Substitutions in a nanobody against bleomycin resistance protein

The target was bleomycin resistance protein: MNASRMNPILPVSDLPHVVAVLTSILGRRATFVDGERWAQFDLGGGRLALAAGGAAEDGPALAVKVSRLDATVARLRADGYRVGDTGRGPHERSATVTVDGATGWSVVLYEPLEP

The starting nanobody, numbered sequentially along its chain, was: QVQLQESGGGLVQAGGSLRLSCTASGRISSFYLMGWFRQAPGKEREFVATVRLSSGSTDYADSVKGRFTISRDNAKNTVYLQMNSLKPEDTAVYYCAARRNPWSYSTLFGYYWGQGTQVTVSS

The predicted pose of the binder on its target:
């Protein structure tokens, strides 16, 4: 299976409130909280991130973990989809897919670097 | 809007040193991470160094460990990259990068980018 994880990032205006609501709905505490600007919940192999303040300015995104980034990028381009250049971070390689330019969110495909 | 301005690039002989600077339009203490990436012609933009602004923890690409040092000066609102023992393979456009989110994946998404500064290392 190429794709193994989806990680939505949602901008929010009132982080403590949203964290409290999601804690009640999910019956779980956030797995990471950074003040009033960022929080994460892990459930079912997925991760939801909540961004507030300056971090909310990045807009919504969906990060997708893939095992074969180059092949996935090549397939998407062959199918006519717009995919940005591949880049390398400290722990992963990644590429951004333009899915719906009108709504201002993006998909980020990432592949962890081999040890 | 966040704006990042790099300076300090140039031409240097192999074995030489350069110091890059990046000044932000906002306070750098508001970012989770700042750092440097580079892109040589025909290659992927790649990680060079980052600093976590809450803790001061640093991370370096293996290819620059021991030669490059990232640092910060909150009073000058600036992040530095000291590059020593430069090699021709360090030739690239160097980009300052900053992100506000602590996302555990070091993806290129969510970074604000500078316009880049050219570093050329001649043999």

All structures were computed, and the binding outcomes were predictions drawn from them, not measurements.

Round 1 made the substitution p.Arg100Thr in the binder's CDR3 loop. The starting design, serving as the parent (the best design so far), could not be placed reliably on the target, so Arg100 had no assignable contacts. The variant's predicted affinity sank below the parent's. Its placement was also uncertain, leaving the loss unexplained.

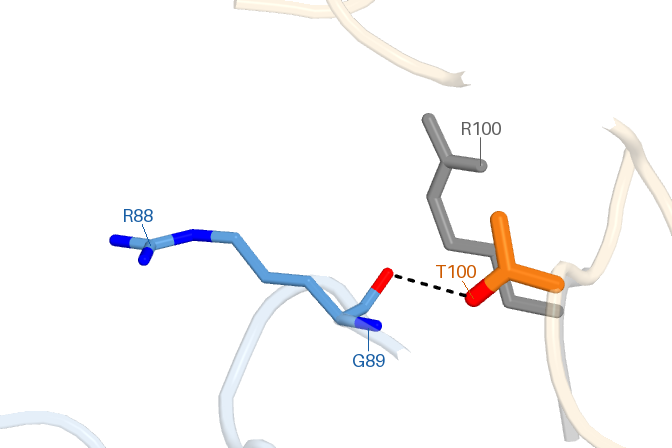
Overlay for p.Arg100Thr near target Arg88 and Gly89, with the old side chain gray, the new one orange and target residues blue. Only one of the repeated predictions is pictured each time, with dashes for its possible hydrogen bonds; the discussion ignores those that don't recur across predictions.

Round 2 combined p.Asp59Leu in CDR2 with p.Ser106Asp in CDR3, neither position having known partners. The computed verdict was an impaired binder. One negative charge had been removed and another added, but no dependable complex emerged to show which mattered.

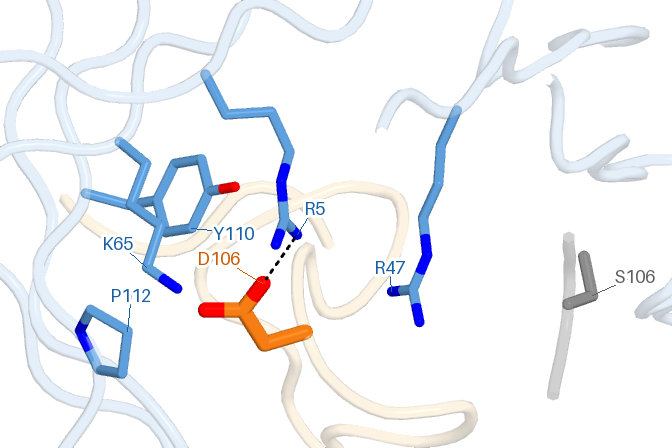
The binder's p.Ser106Asp, with target Arg5, Arg47, Lys65 and Tyr110.

Round 3 paired p.Ser30Gln in CDR1 with p.Trp103Val in CDR3, again with the original contacts unknown. Binding was expected to weaken. The variant found no settled position, so the loss of the large indole ring was only one possible cause.

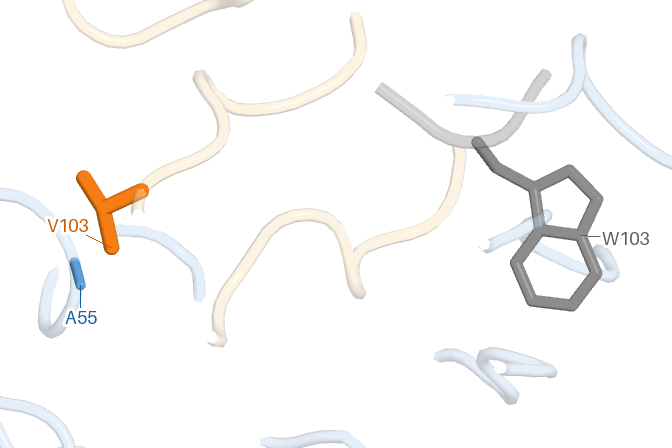
The p.Trp103Val site, with target Ala55.

Round 4 applied p.Pro102Val and p.Tyr105Ser, at CDR3 positions whose partners were likewise undefined. The modelled affinity trailed that of the parent. Docking remained ambiguous, and the effects of removing a rigid proline and an aromatic ring could not be separated.

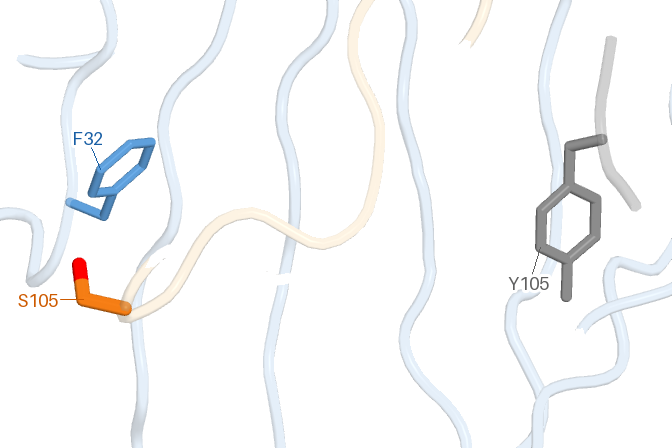
The p.Tyr105Ser site, with target Phe32.

Round 5 introduced p.Phe109Tyr, adding a hydroxyl to a CDR3 ring with no established contacts. Predicted binding was greatly enhanced, and the variant became the parent. In a now well-defined complex, Tyr109 hydrogen-bonded to the backbone of target Asp58 and rested against target Asp58, Ala61, Ser106 and Val108. Tyrosine probably anchored the loop by covering a small, partly nonpolar patch while donating a bond that a phenylalanine side chain cannot.

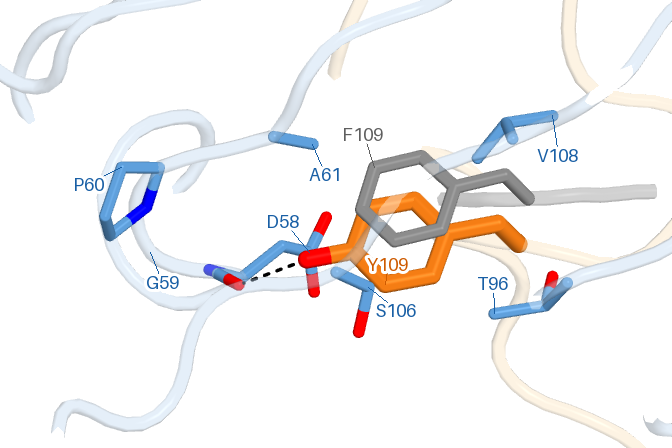
The p.Phe109Tyr site, with target Asp58, Ala61, Ser106 and Val108.

Round 6 made p.Gly110Tyr at the neighbouring glycine, which grazed target Asp58. The variant's computed affinity fell far below the parent's. The defined binding mode disappeared, perhaps because the loop needed glycine's flexibility or had no room for another ring.

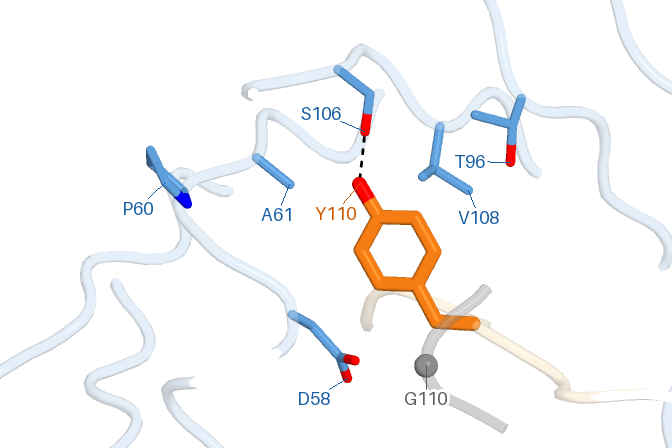
The p.Gly110Tyr site, with target Asp58, Pro60 and Ala61.

Round 7 joined p.Tyr32Trp with p.Asp59Ser. Tyr32 in CDR1 had brushed target Asp34 and Arg37, while Asp59 had marginal contact with target Pro90 and His91. The prediction was a severely impaired binder. It could no longer be placed reliably, which such faint original contacts did not explain.

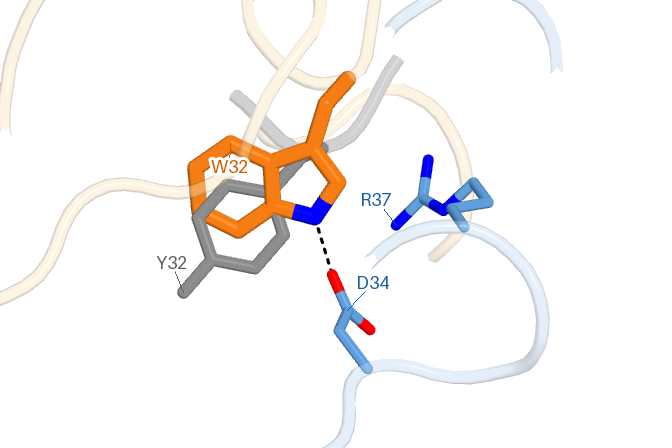
The p.Tyr32Trp site, with target Asp34 and Arg37.

Round 8 tested p.Phe31Leu in CDR1, where phenylalanine only just reached target Arg37. Association with the target was predicted to weaken. Leucine kept that light touch, and binder Arg27 gained a salt bridge to target Glu57, so the contacts did not account for the decline. The ring may have supported the loop's shape.

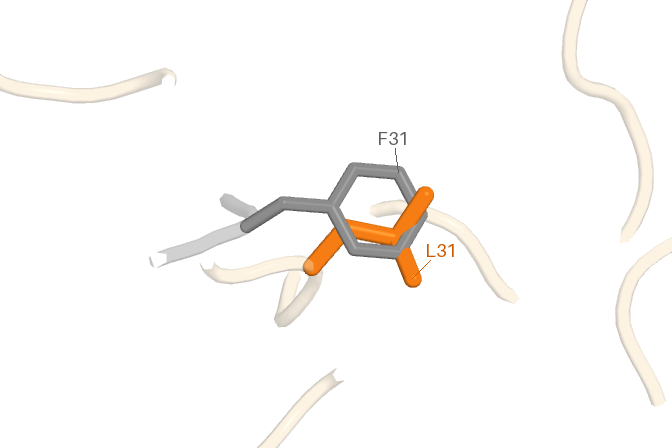
The p.Phe31Leu site, with no target residue near enough to draw.

Round 9 combined p.Ser104Thr and p.Thr107Val in CDR3. Ser104 had skimmed target Glu92. Thr107 had lain along target Gly87, Arg88 and Gly89, hydrogen-bonding to the target's Gly89 backbone, Glu92 and Ser94. The predicted affinity trailed the parent's by a wide margin, and no clear pose survived. Valine has threonine's shape without its hydroxyl, making lost hydrogen bonds a plausible cause, although the added methyl at 104 could have contributed.

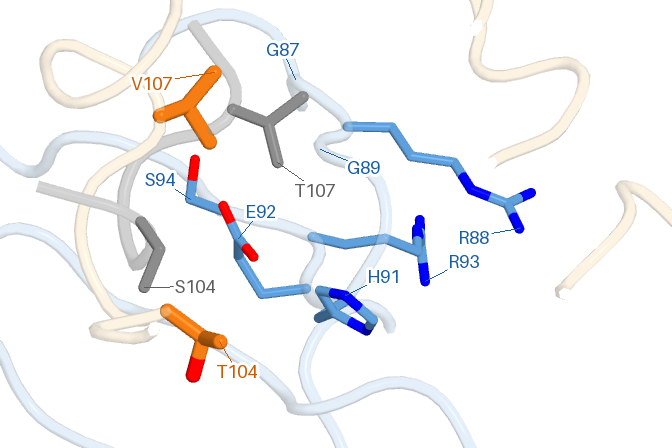
The p.Thr107Val and p.Ser104Thr sites, with target Gly87, Gly89, Glu92 and Ser94.

Round 10 applied p.Tyr105Asp and p.Gly110Leu. Tyr105 had pressed against target Asn7, Arg47, Ala63 and Tyr110, with a hydrogen bond to that arginine, while Gly110 lay at the edge of target Asp58. Modelled binding was sharply reduced, and the placement became uncertain. Either the lost aromatic surface or, as in round 6, bulk at 110 could have been responsible.

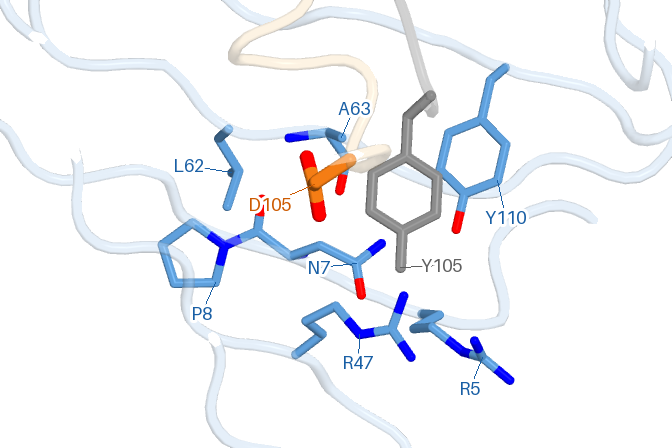
The p.Tyr105Asp site, with target Asn7, Arg47, Ala63 and Tyr110.

Round 11 made p.Asp59Lys alone, reversing a charge that lightly touched target Pro90 and His91. The variant's expected affinity dropped far below the parent's, and it had no trustworthy pose. The sparse contacts offered little explanation, but every variant that replaced this aspartate had lost ground, suggesting an electrostatic or structural role.

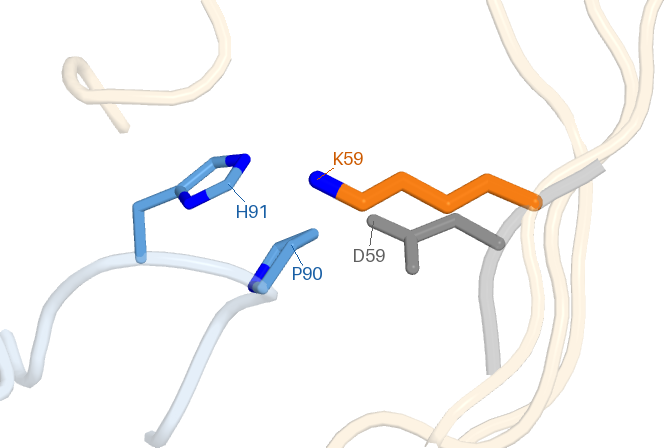
The p.Asp59Lys site, with target Pro90 and His91.

Round 12 paired p.Asn101Tyr with p.Tyr109Ala. Asn101 in CDR3 had leaned on target Trp38, and Tyr109 had held the target's Asp58 backbone and the patch around Ala61 and Val108. The computed verdict was a much poorer binder, with no defined interface. Removing the tyrosine anchor was a likely cause, though crowding at 101 remained possible.

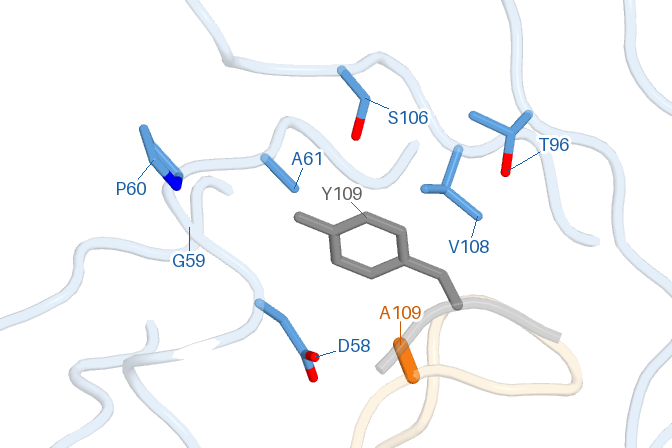
The p.Tyr109Ala site, with target Asp58, Ala61 and Val108.

Round 13 introduced p.Arg99Lys and p.Thr107Ser in CDR3. Arg99 had no persistent target contact, whereas Thr107 engaged target Gly87 to Gly89, Glu92 and Ser94. Binding was predicted to strengthen, and both substitutions passed into the parent. Lys99 also lacked a steady partner. Ser107 sat against target Gly87 and Arg88, hydrogen-bonded to the target's Gly87 backbone and Ser94, and used its own backbone to bond with target Glu92 and Ser94. Binder Arg100 gained a salt bridge to target Glu57. Keeping the hydroxyl while shedding a methyl may have eased the fit, but neither substitution was tested alone.

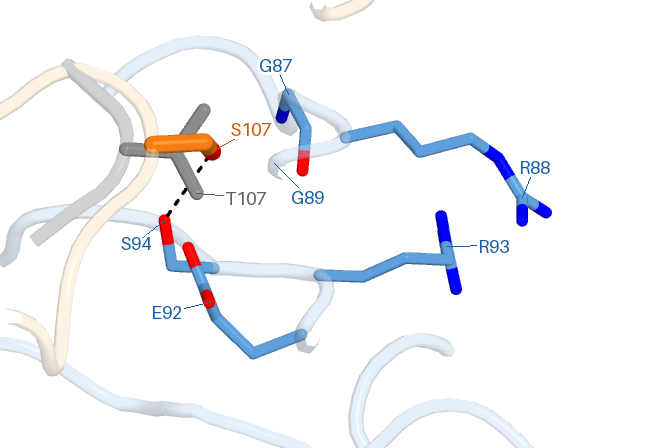
The p.Thr107Ser site, with target Gly87, Arg88, Glu92 and Ser94.

Round 14 combined p.Ser30Asp with p.Tyr105Phe. The backbone of Ser30 had hydrogen-bonded to target Arg37, and Tyr105 had rested on target Asn7, Ala63 and Tyr110. The computed affinity fell short of the parent's. Phe105 kept those neighbours, but Asp30 merely grazed target Arg37, and binder Trp103 lost its packing against target Val108. The tyrosine hydroxyl may have helped to position CDR3, although its effect was not isolated.

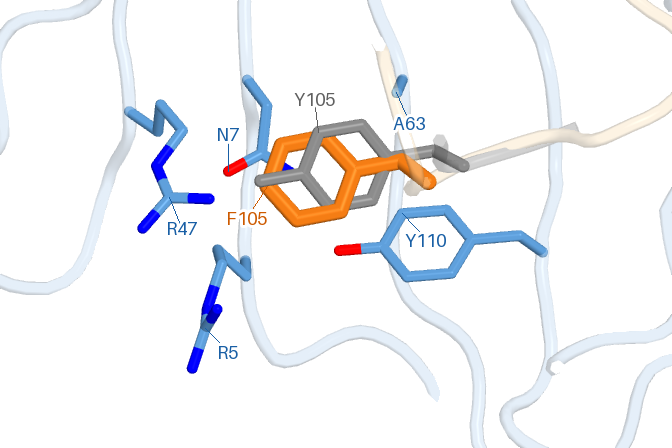
The p.Tyr105Phe site, with target Asn7, Ala63 and Tyr110.

Round 15 applied p.Tyr105His and p.Tyr109Leu, replacing the ring on target Asn7, Ala63 and Tyr110 and the one bonded to the backbone of target Asp58. Predicted binding was greatly reduced, and the complex lost definition. Leucine could not supply the hydroxyl's bond and histidine offered a smaller, more polar ring, so either might have loosened the loop's hold.

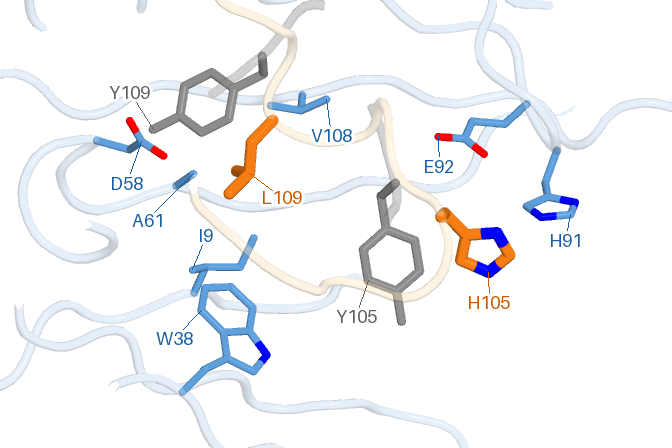
The p.Tyr109Leu and p.Tyr105His sites, with target Trp38, Asp58, Ala61 and Val108.

Round 16 made p.Ser30Asp together with p.Leu33Ala, both in CDR1. Ser30 had its backbone bond to target Arg37, and Leu33 had no lasting target contact. The variant's predicted affinity rose above the parent's, and it became the new parent. Asp30 kept the backbone bond and also met target Gly54, Ala33 had no steady partner, and binder Arg100 gained a salt bridge to target Asp58. Since Asp30 had also appeared in the losing pair of round 14, its companion seemed to matter. The smaller Ala33 may have let the loops settle differently.

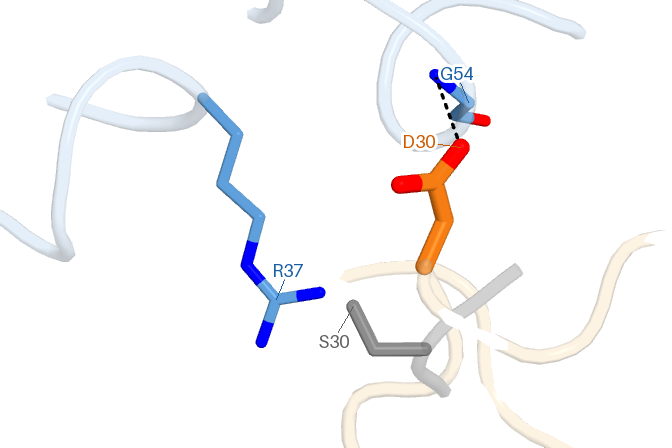
The p.Ser30Asp site, with target Arg37 and Gly54.

Round 17 tested p.Tyr105Arg, where the ring still lay against target Asn7, Ala63 and Tyr110. The modelled verdict was a heavily impaired binder, which could not be docked with confidence. A flexible, charged chain was probably a poor replacement for the flat aromatic surface.

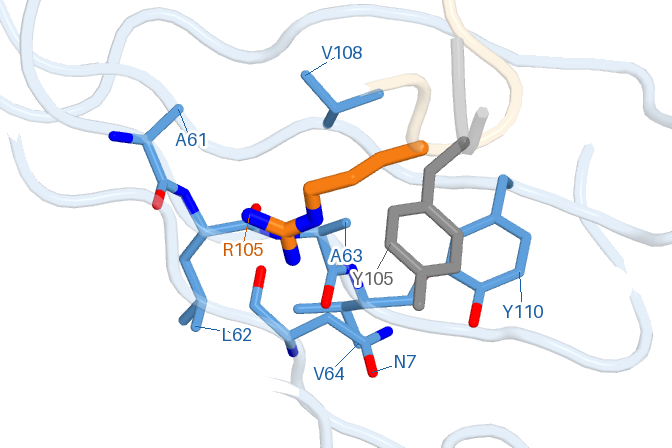
The p.Tyr105Arg site, with target Asn7, Ala63 and Tyr110.

The best design came from round 16 and carried p.Ser30Asp, p.Leu33Ala, p.Arg99Lys, p.Thr107Ser and p.Phe109Tyr. It had a confidently modelled interface and was predicted to bind far better than the start. Its sequence was: QVQLQESGGGLVQAGGSLRLSCTASGRISDFYAMGWFRQAPGKEREFVATVRLSSGSTDYADSVKGRFTISRDNAKNTVYLQMNSLKPEDTAVYYCAAKRNPWSYSSLYGYYWGQGTQVTVSS

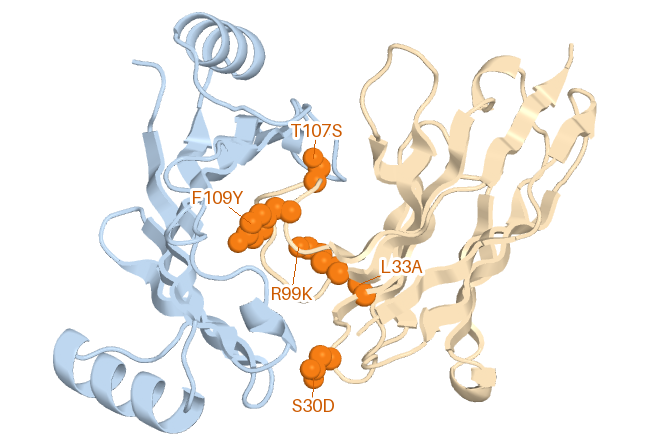
The whole final complex, with the target pale blue, the binder pale orange and side chains that differ from the start as orange spheres.

The predictions favored an interface carried mainly by CDR3. The clearest preference was tyrosine at binder position 109, with a ring for target Ala61 and Val108 and a hydroxyl for the backbone of target Asp58 and Gly59. They also favored tyrosine at 105, against target Asn7, Ala63 and Tyr110, and a small hydroxyl-bearing residue at 107, beside target Gly87 and Ser94. Binder Asn101, Pro102 and Trp103 gathered around target Trp38, while the positive binder residues Arg27 and Arg100 paired with target Glu57 and Asp58, respectively. Framework residues Glu44 to Phe47, never varied, held the target loop around Arg88.

The predictions disfavored bulk in place of binder Gly110, lysine for Asp59, leucine for Phe31 and arginine for Tyr105. Losing the hydroxyl at 105 or 107 also looked costly, though only in paired substitutions. Likewise, Lys99 with Ser107, and Asp30 with Ala33, were supported only as pairs.